# Mutations at an antibody interface with enhancer of rudimentary homolog

A phenylalanine projects from a helix of enhancer of rudimentary homolog (mojavensis species complex), amid a hydrophobic patch that borders a largely polar loop. An antibody Fv is modelled against this site. All structures and outcomes described here come from computation, and none has been checked by experiment.

Target: MPHIIVLLQSTHHWASRTYLEYESIDDCMDALCRIFEGFMRLKNLYVDNKNYLLELFNFLDTLEDISCVVMQGDSNMYTPHNKLWIKEQLFLRLDRLDCDGMGY

Starting Fv: VH: QVQLLQGGAGLLKPSETLSLTCAVYGGSSKIYLWSWIRQPPGKGLEWIGEIILEVLIKYNPSLESRISISVDTSKNQVFLRVRFVTAADTAVYFCSGAALRSNPDDRDEIWGQGTMVTVSS VL: DIVMTQSPLSLPVTPGEPASISCRSSQSLLNSRGNNYLVWYLQKPGQAPHLLIYLASNRASGVPGRFSGSGSGTDFTLKISRVEVEDVGVYYCMQYRIIPDTFGQGTKLEIK

Folding the sequences together gives this model.
Amino acid sequence: MPHIIVLLQSTHHWASRTYLEYESIDDCMDALCRIFEGFMRLKNLYVDNKNYLLELFNFLDTLEDISCVVMQGDSNMYTPHNKLWIKEQLFLRLDRLDCDGMGY
Amino acid sequence: QVQLLQGGAGLLKPSETLSLTCAVYGGSSKIYLWSWIRQPPGKGLEWIGEIILEVLIKYNPSLESRISISVDTSKNQVFLRVRFVTAADTAVYFCSGAALRSNPDDRDEIWGQGTMVTVSS
Amino acid sequence: DIVMTQSPLSLPVTPGEPASISCRSSQSLLNSRGNNYLVWYLQKPGQAPHLLIYLASNRASGVPGRFSGSGSGTDFTLKISRVEVEDVGVYYCMQYRIIPDTFGQGTKLEIK
Repeated sequence: MPHIIVLLQSTHHWASRTYLEYESIDDCMDALCRIFEGFMRLKNLYVDNKNYLLELFNFLDTLEDISCVVMQGDSNMYTPHNKLWIKEQLFLRLDRLDCDGMGY
Repeated sequence: QVQLLQGGAGLLKPSETLSLTCAVYGGSSKIYLWSWIRQPPGKGLEWIGEIILEVLIKYNPSLESRISISVDTSKNQVFLRVRFVTAADTAVYFCSGAALRSNPDDRDEIWGQGTMVTVSS
Repeated sequence: DIVMTQSPLSLPVTPGEPASISCRSSQSLLNSRGNNYLVWYLQKPGQAPHLLIYLASNRASGVPGRFSGSGSGTDFTLKISRVEVEDVGVYYCMQYRIIPDTFGQGTKLEIK
């Protein structure tokens, strides 16, 4: 069973819904960073390292919705979390890693 | 040289579902931005929608109730479905794609050959 | 939707002469970082479109130097410094700032 499941909706239309599964919160946060960076590259947009976190958060705010559920310990029970919680986890992960070195 | 090869049926009756495919041919570059565009005969281009990084799906609002775009990552393929077609859906349908480049200033966008779709009256 | 308006719609040109195509958007295509979300395509007869210019002014890989893009905000221009016979086709501008992505009507460039 995945440790965390992200629920994502790109636009207001229900058919833009998808979900992503990860084995850890750290893997999930790293993957969200890679999705943001890939989106920027594919749209020919440069990511400014000085404003990386601000731009990442702005990207998440362009989505109609993003939330997740996280497994409690080794149980089959999941606790739901909203976009604010996801932003907090991204901040903590990036502060720990110095994501300035995650460039292209 | 990497190319996009389109497939799918080109002659439909009203109310049927249009199903088109687009796949990478002649290379191993993985496409992470897939787009569908159509062109009615003798007319301009209309953006249908896109899927980015397998997860970010966006549709033209004028069509979104009838369309779906999906990807099969293992085969490096994208699909377009248009439900309840009418004569207004008659067009050449193009797919386009972009790979994730190591150099962010380098853009290399490739297009399929186009599939003529005719919806009979 | 952002309306993209091209001028002229038909452009007959003698080989060796310059050409200029205008594209105007109903809303600004400029983001807060100064990028313009505008591309130029050429569709040669019987072919799919291919990318000429992205972000209003950057030439795509393999595009000859005689092509240049300029402009910002709502007014954009594609210039060909010296038209060659292989440049015939329909030129489209496209915006991708606001969904849906929208194209101009096209400018048909023909050799006299």

The prefixes H: and L: mark the antibody's heavy and light chains, and unprefixed residues belong to the target. Numbering is sequential along each chain. Each candidate is made from, and compared with, the template, meaning the best design so far.

Initially, CDR-H2 covers that phenylalanine, F39, and its neighbours. CDR-H3 lies against R41 and L42, H:E50 forms a salt bridge with K43, and the light chain meets the N44–Y46 loop.

## CDR-H2 and the hydrophobic patch

The first candidate, H:L53F + H:R107Y, is probably a much worse binder. In the template, H:L53 fits against I35, G38, F39 and L42, while H:R107 hydrogen-bonds to N44. The variant has no reliable pose, so its contacts are unknown. A rigid ring may be too bulky for the helix surface, and tyrosine may not reproduce the arginine's bond.

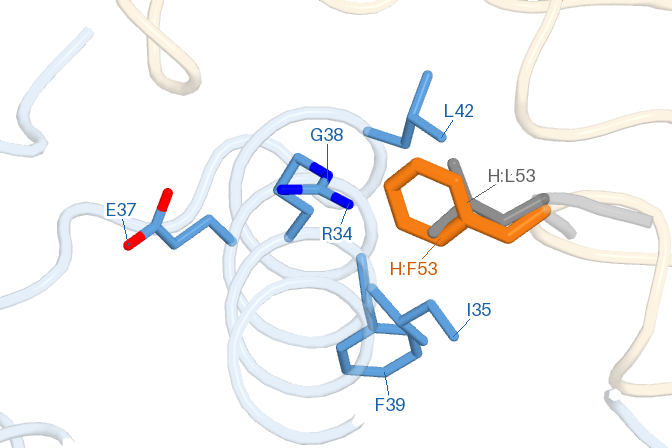
H:L53F laid onto the template's pose near I35, G38, F39 and L42, with the old side chain gray, the new one orange and target residues blue. Dashes in these pictures mark polar contacts in a single prediction; the text goes by what most predictions agree on, which may be fewer bonds.

Against the template, H:L53F + H:K58T + H:R107Y is predicted to leave the Fv a far poorer binder. The added mutation shortens a lysine that rests on T11. Again the complex cannot be modelled with confidence, so threonine here does not rescue the other two changes.

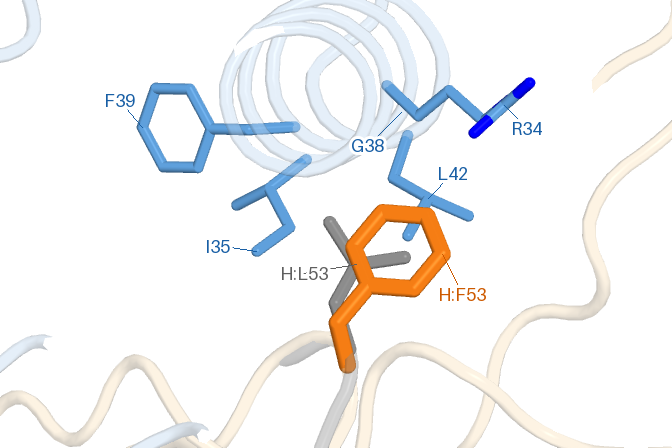
H:L53F beside I35, G38, F39 and L42.

Engineered into the template, H:I57L + L:Y54G + L:Y96N greatly loosens predicted binding. H:I57 touches S16 and bonds to S10 through its backbone, which leucine could in principle also do. The tyrosines may be harder to replace: L:Y54 lies against N44, and L:Y96 contacts K43 and hydrogen-bonds to its backbone. No dependable pose is available to test this idea.

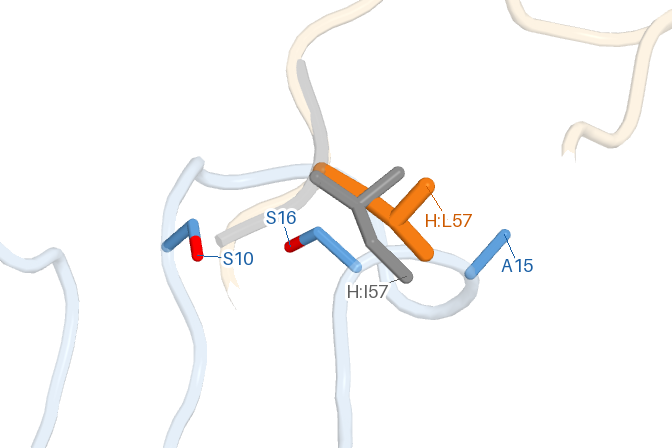
H:I57L laid onto the template's pose near S10, A15 and S16.

In comparison to the template, the binder carrying H:V55P + L:Y37K shows a large loss of predicted affinity. H:V55 normally sits against T18, L20 and I35, and L:Y37 against L45. The variant's placement is uncertain, but proline could distort CDR-H2, and lysine brings a charge next to a hydrophobic side chain.

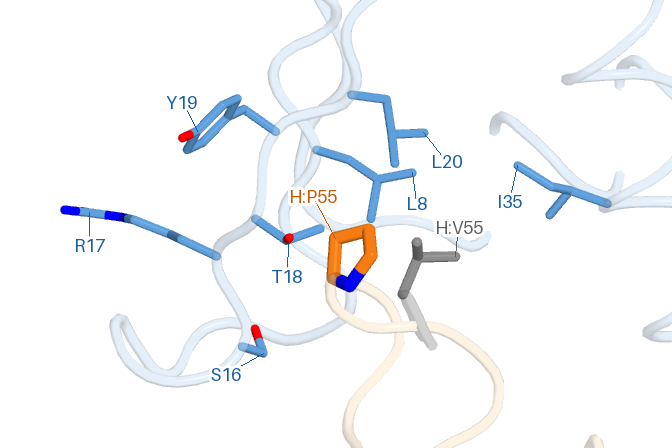
H:V55P laid onto the template's pose near T18, L20 and I35.

The complex with the H:L33I + H:L56S + H:Y59W variant is modelled as much less tight than the template's, and its geometry is unresolved. H:L33 contacts L42, whereas H:Y59 only grazes A15. H:L56 nestles among L8, F39 and F59, so a small, polar serine plausibly leaves that patch uncovered, although its effect is not isolated.

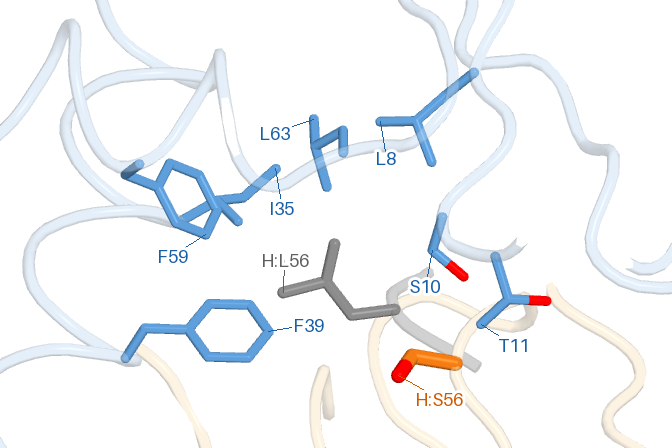
H:L56S with L8, I35, F39 and F59.

## CDR-L1, CDR-H3 and the end of the helix

According to the prediction, the L:N31R + L:R33Y + L:Y37S variant binds better than the template. L:R31 packs against L45, which the asparagine scarcely reached, while L:S37 gives up most of the tyrosine's contact there. At L:33, a salt bridge to E55 and a hydrogen bond to the Y46 backbone give way to packing on Y46 and V47 and a hydrogen bond to N51.

The broader nonpolar contact with the loop may outweigh these losses and the fading of three other contacts: H:Y32 with L42, H:L53 with F39, and L:N35 with L45. All three mutations enter the template.

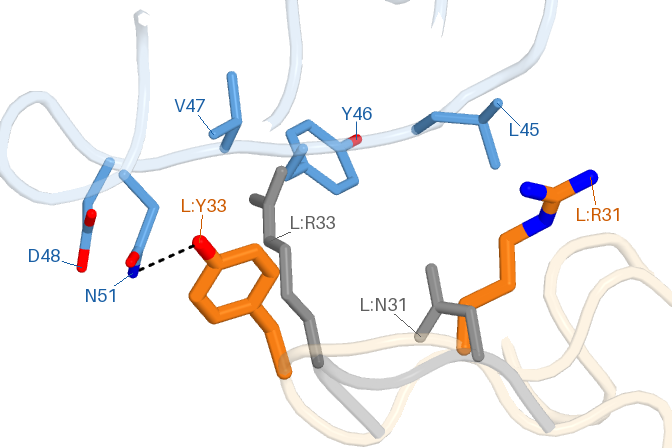
L:R33Y and L:N31R near L45, Y46, V47 and N51, with the old binder laid onto the new pose.

Next comes H:Y32P + H:L100I + H:S102L, probably a much worse binder. H:P32 gains contact with L42, and H:L102 remains as marginal to R41 as the serine was. H:I100 keeps R41 and L42 but loses G38, perhaps because isoleucine branches closer to the backbone. These modest shifts do not fully explain so large a drop.

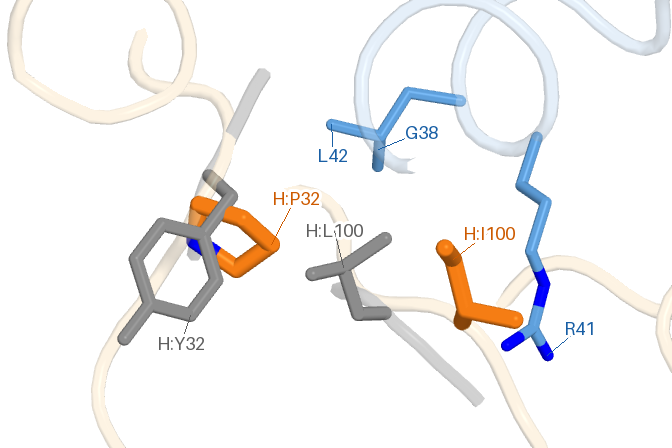
H:L100I and H:Y32P with G38, R41 and L42.

## The helix face around G38

Relative to the template, H:I52V + H:L53A + L:D101F is expected to make a far poorer binder. Both heavy-chain mutations trim side chains that cover the helix, H:I52 at F39 and H:L53 at I35, G38 and L42. The third replaces an acid on the fringe of K43 with a bulky ring. Lost packing is a reasonable suspect, though no trustworthy pose emerges.

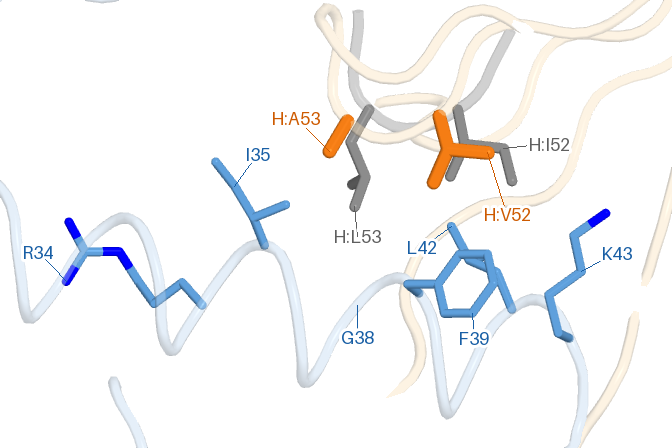
H:L53A and H:I52V with I35, G38, F39, L42 and K43.

Introducing H:L53E + L:N35E sharply weakens modelled binding and leaves the Fv without a well-defined placement. Glutamate at H:53 would face a nonpolar surface, where shedding water is costly for a charge. The other glutamate replaces an asparagine that only brushes Y46, and its share of the loss is unknown.

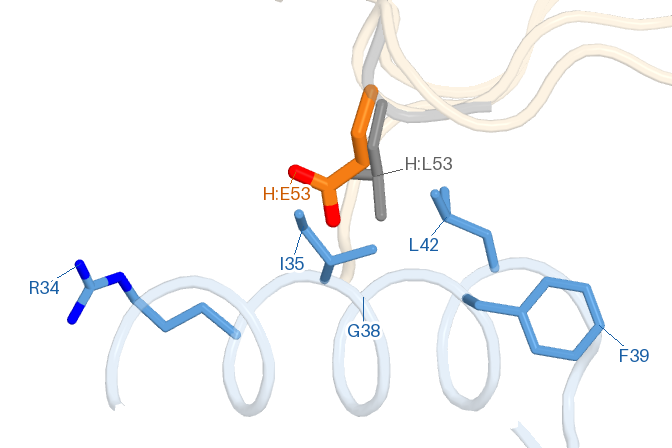
H:L53E beside I35, G38, F39 and L42.

## CDR-H3 and its surroundings

Compared with the template, the binder carrying H:A99P + H:S102D shows a gain in predicted affinity. The contacts do not explain it: before and after, H:99 only skims L42 and H:102 only skims R41. Proline may hold the loop in a useful shape, and aspartate may benefit from the arginine's nearby charge. Both mutations are carried forward.

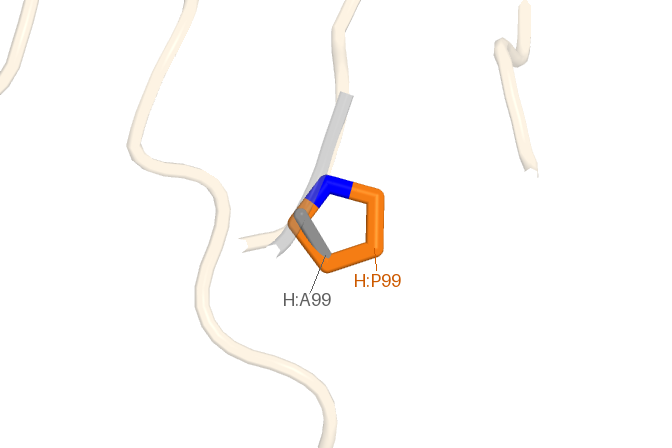
H:A99P, with no target residue close enough to be drawn.

The H:L56F + H:P99K + H:L100P variant is computed to form a much looser complex than the template. H:L56 now contacts L8, I35, F39 and F59, where phenylalanine may not fit despite being hydrophobic. Moving the proline along by one position also removes the leucine covering G38, R41 and L42. The pose is too uncertain to distinguish these explanations.

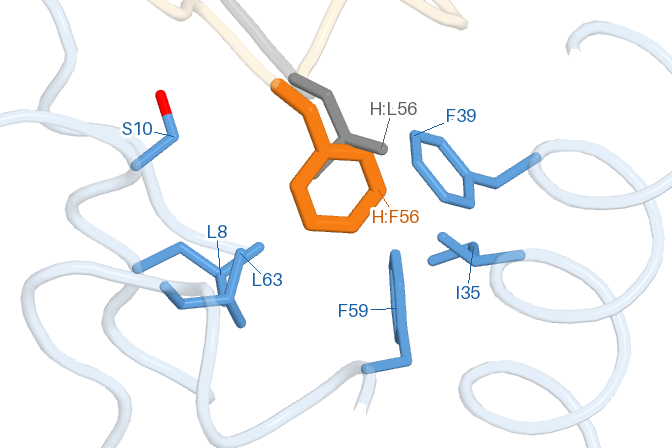
H:L56F among L8, I35, F39 and F59.

By prediction, H:P99Y + L:R31M + L:Y33S binds far worse than the template. L:M31 retains L45, and H:Y99 stays peripheral to L42. In the current template, L:Y33 lies on Y46 and D48 and hydrogen-bonds to E55, whereas serine keeps only a faint touch on Y46. L:S32 picks up a bond to E55 and L:Y54 packs on N44, but H:V55 loses I35. Losing the ring, the proline or both may account for the decline.

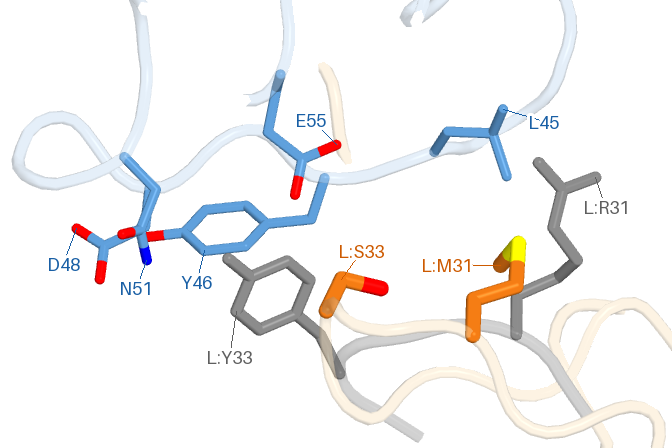
L:Y33S and L:R31M with L45, Y46, D48 and E55.

The pair H:P99L + L:Y33F is probably a much worse binder. Phenylalanine keeps the ring but lacks the hydroxyl needed to bond to E55, and leucine lifts proline's restraint on the backbone. With no credible pose, either change could be responsible.

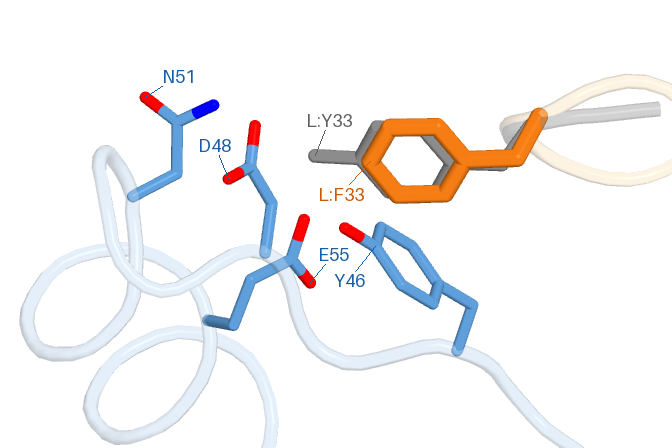
L:Y33F laid onto the template's pose near Y46, D48 and E55.

Set against the template, H:P99V + H:L100S + H:R101E is predicted to give a far poorer binder. None of the new residues maintains contact with the target. H:P99 and H:R101 were only marginal contacts, so the clearest loss is the packing of H:L100 on G38, R41 and L42. An altered loop shape may also contribute.

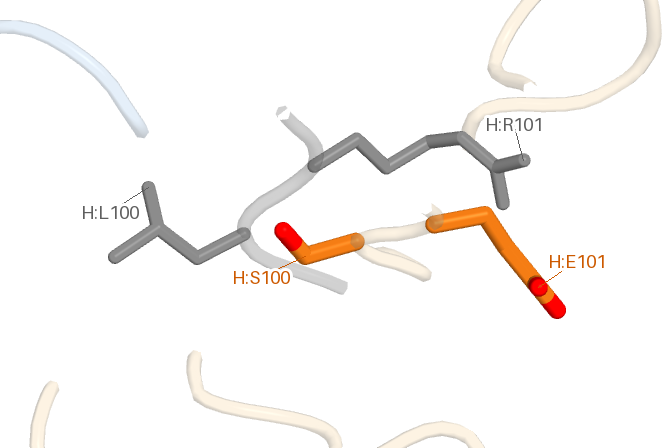
H:L100S and H:R101E, with the old binder laid onto the new pose and no target residue close enough to be drawn.

## Around F39 and K43

Built into the template, H:Y32K + H:L53H + L:Y96S greatly loosens predicted binding, and no convincing pose results. H:Y32 hardly reaches L42, but histidine puts a polar ring against the hydrophobic helix, and serine is probably too short to keep the bond to K43. Larger, smaller, charged and polar replacements of H:L53 have all fared badly, though always alongside other mutations.

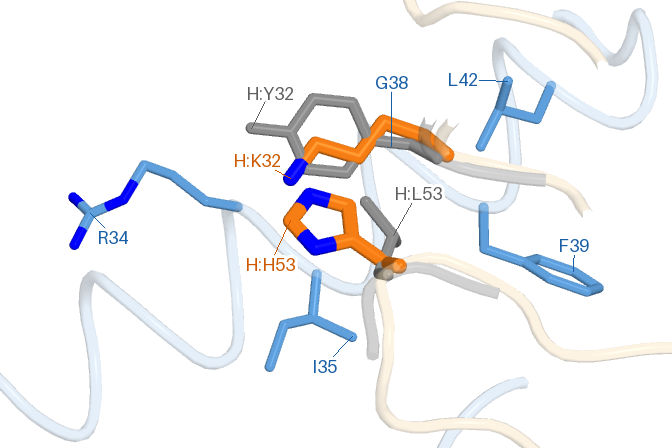
H:L53H and H:Y32K with I35, G38, F39 and L42.

In comparison to the template, the Fv carrying H:I52M + L:N35V shows a large loss of computed affinity. Flexible methionine may cover F39 less well than compact isoleucine, while valine removes a polar group at the edge of N44 and Y46. Both ideas are tentative because the binder's position is poorly defined.

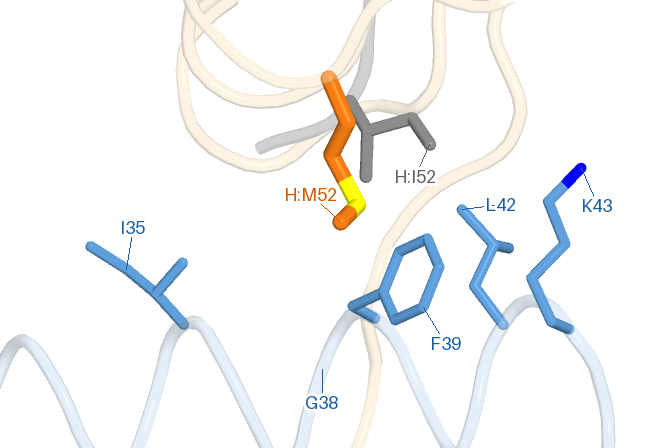
H:I52M near F39, L42 and K43.

## The light chain and the N44 loop

The complex with the L:L55P + L:Y96I variant is predicted to be less tight than the template's. L:P55 still packs on N44, and L:Y54 joins it. L:I96, however, makes no lasting contact, forfeiting both the packing on K43 and the bond to its backbone. This suggests a role for the tyrosine's reach and hydroxyl.

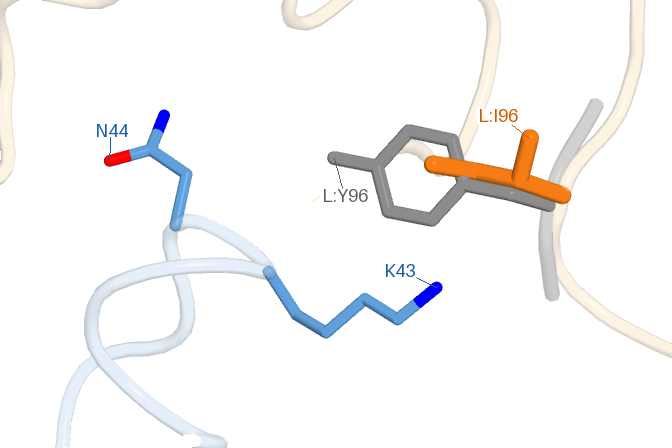
L:Y96I beside K43 and N44.

According to the prediction, H:K58S + L:N35R + L:I99D binds better than the template. L:R35 hydrogen-bonds to the N44 backbone and packs on Y46, residues the asparagine barely met. H:S58 largely withdraws from T11, and L:99 has no stable contact before or after. Nearby, H:P104 gains packing on N44, and L:Y96 shifts its hydrogen bond from K43 to N44. Closer engagement of the loop is the likeliest explanation, although no mutation is tested alone. All three are kept.

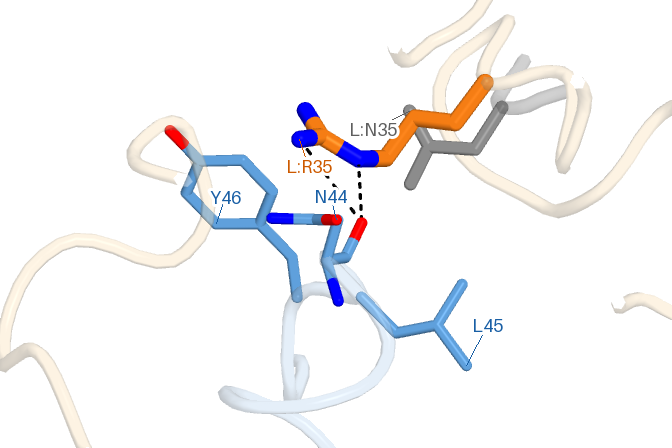
L:N35R with N44, L45 and Y46.

## The interface as a whole

The best design combines H:K58S + H:A99P + H:S102D with L:N31R + L:R33Y + L:N35R + L:Y37S + L:I99D. It has a confidently modelled interface and is predicted to bind far better than the starting Fv.

Final Fv: VH: QVQLLQGGAGLLKPSETLSLTCAVYGGSSKIYLWSWIRQPPGKGLEWIGEIILEVLISYNPSLESRISISVDTSKNQVFLRVRFVTAADTAVYFCSGAPLRDNPDDRDEIWGQGTMVTVSS VL: DIVMTQSPLSLPVTPGEPASISCRSSQSLLRSYGRNSLVWYLQKPGQAPHLLIYLASNRASGVPGRFSGSGSGTDFTLKISRVEVEDVGVYYCMQYRIDPDTFGQGTKLEIK

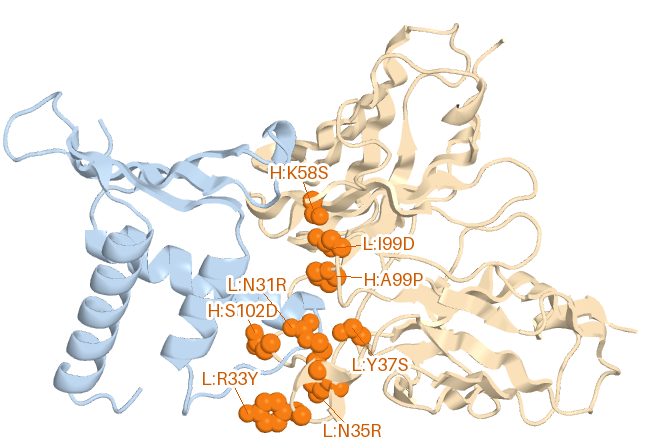
The final complex, with the target pale blue, the binder pale orange and side chains that differ from the start shown as orange spheres.

The predictions favor an aliphatic core over the helix and adjoining strands: isoleucine at H:52, valine at H:55, and leucine at H:33, H:53, H:56 and H:100. Around it, H:E50 pairs with K43 and, in the final model, H:D102 pairs with R41. The H:I57 backbone bonds to S10, and H:E64 to H12 and H13. Proline is favored at H:99, possibly for loop shape.

At the N44–Y46 loop, the models prefer long or aromatic side chains that can both pack and hydrogen-bond: arginine at L:31 and L:35, and tyrosine at L:33 and L:96. CDR-H3 adds hydrogen bonds from H:P104 through H:R107.

The predictions argue against shrinking or enlarging the core side chains, making them polar, or replacing those two tyrosines. Because every candidate changes several residues, these preferences are firmer for regions than for any single position.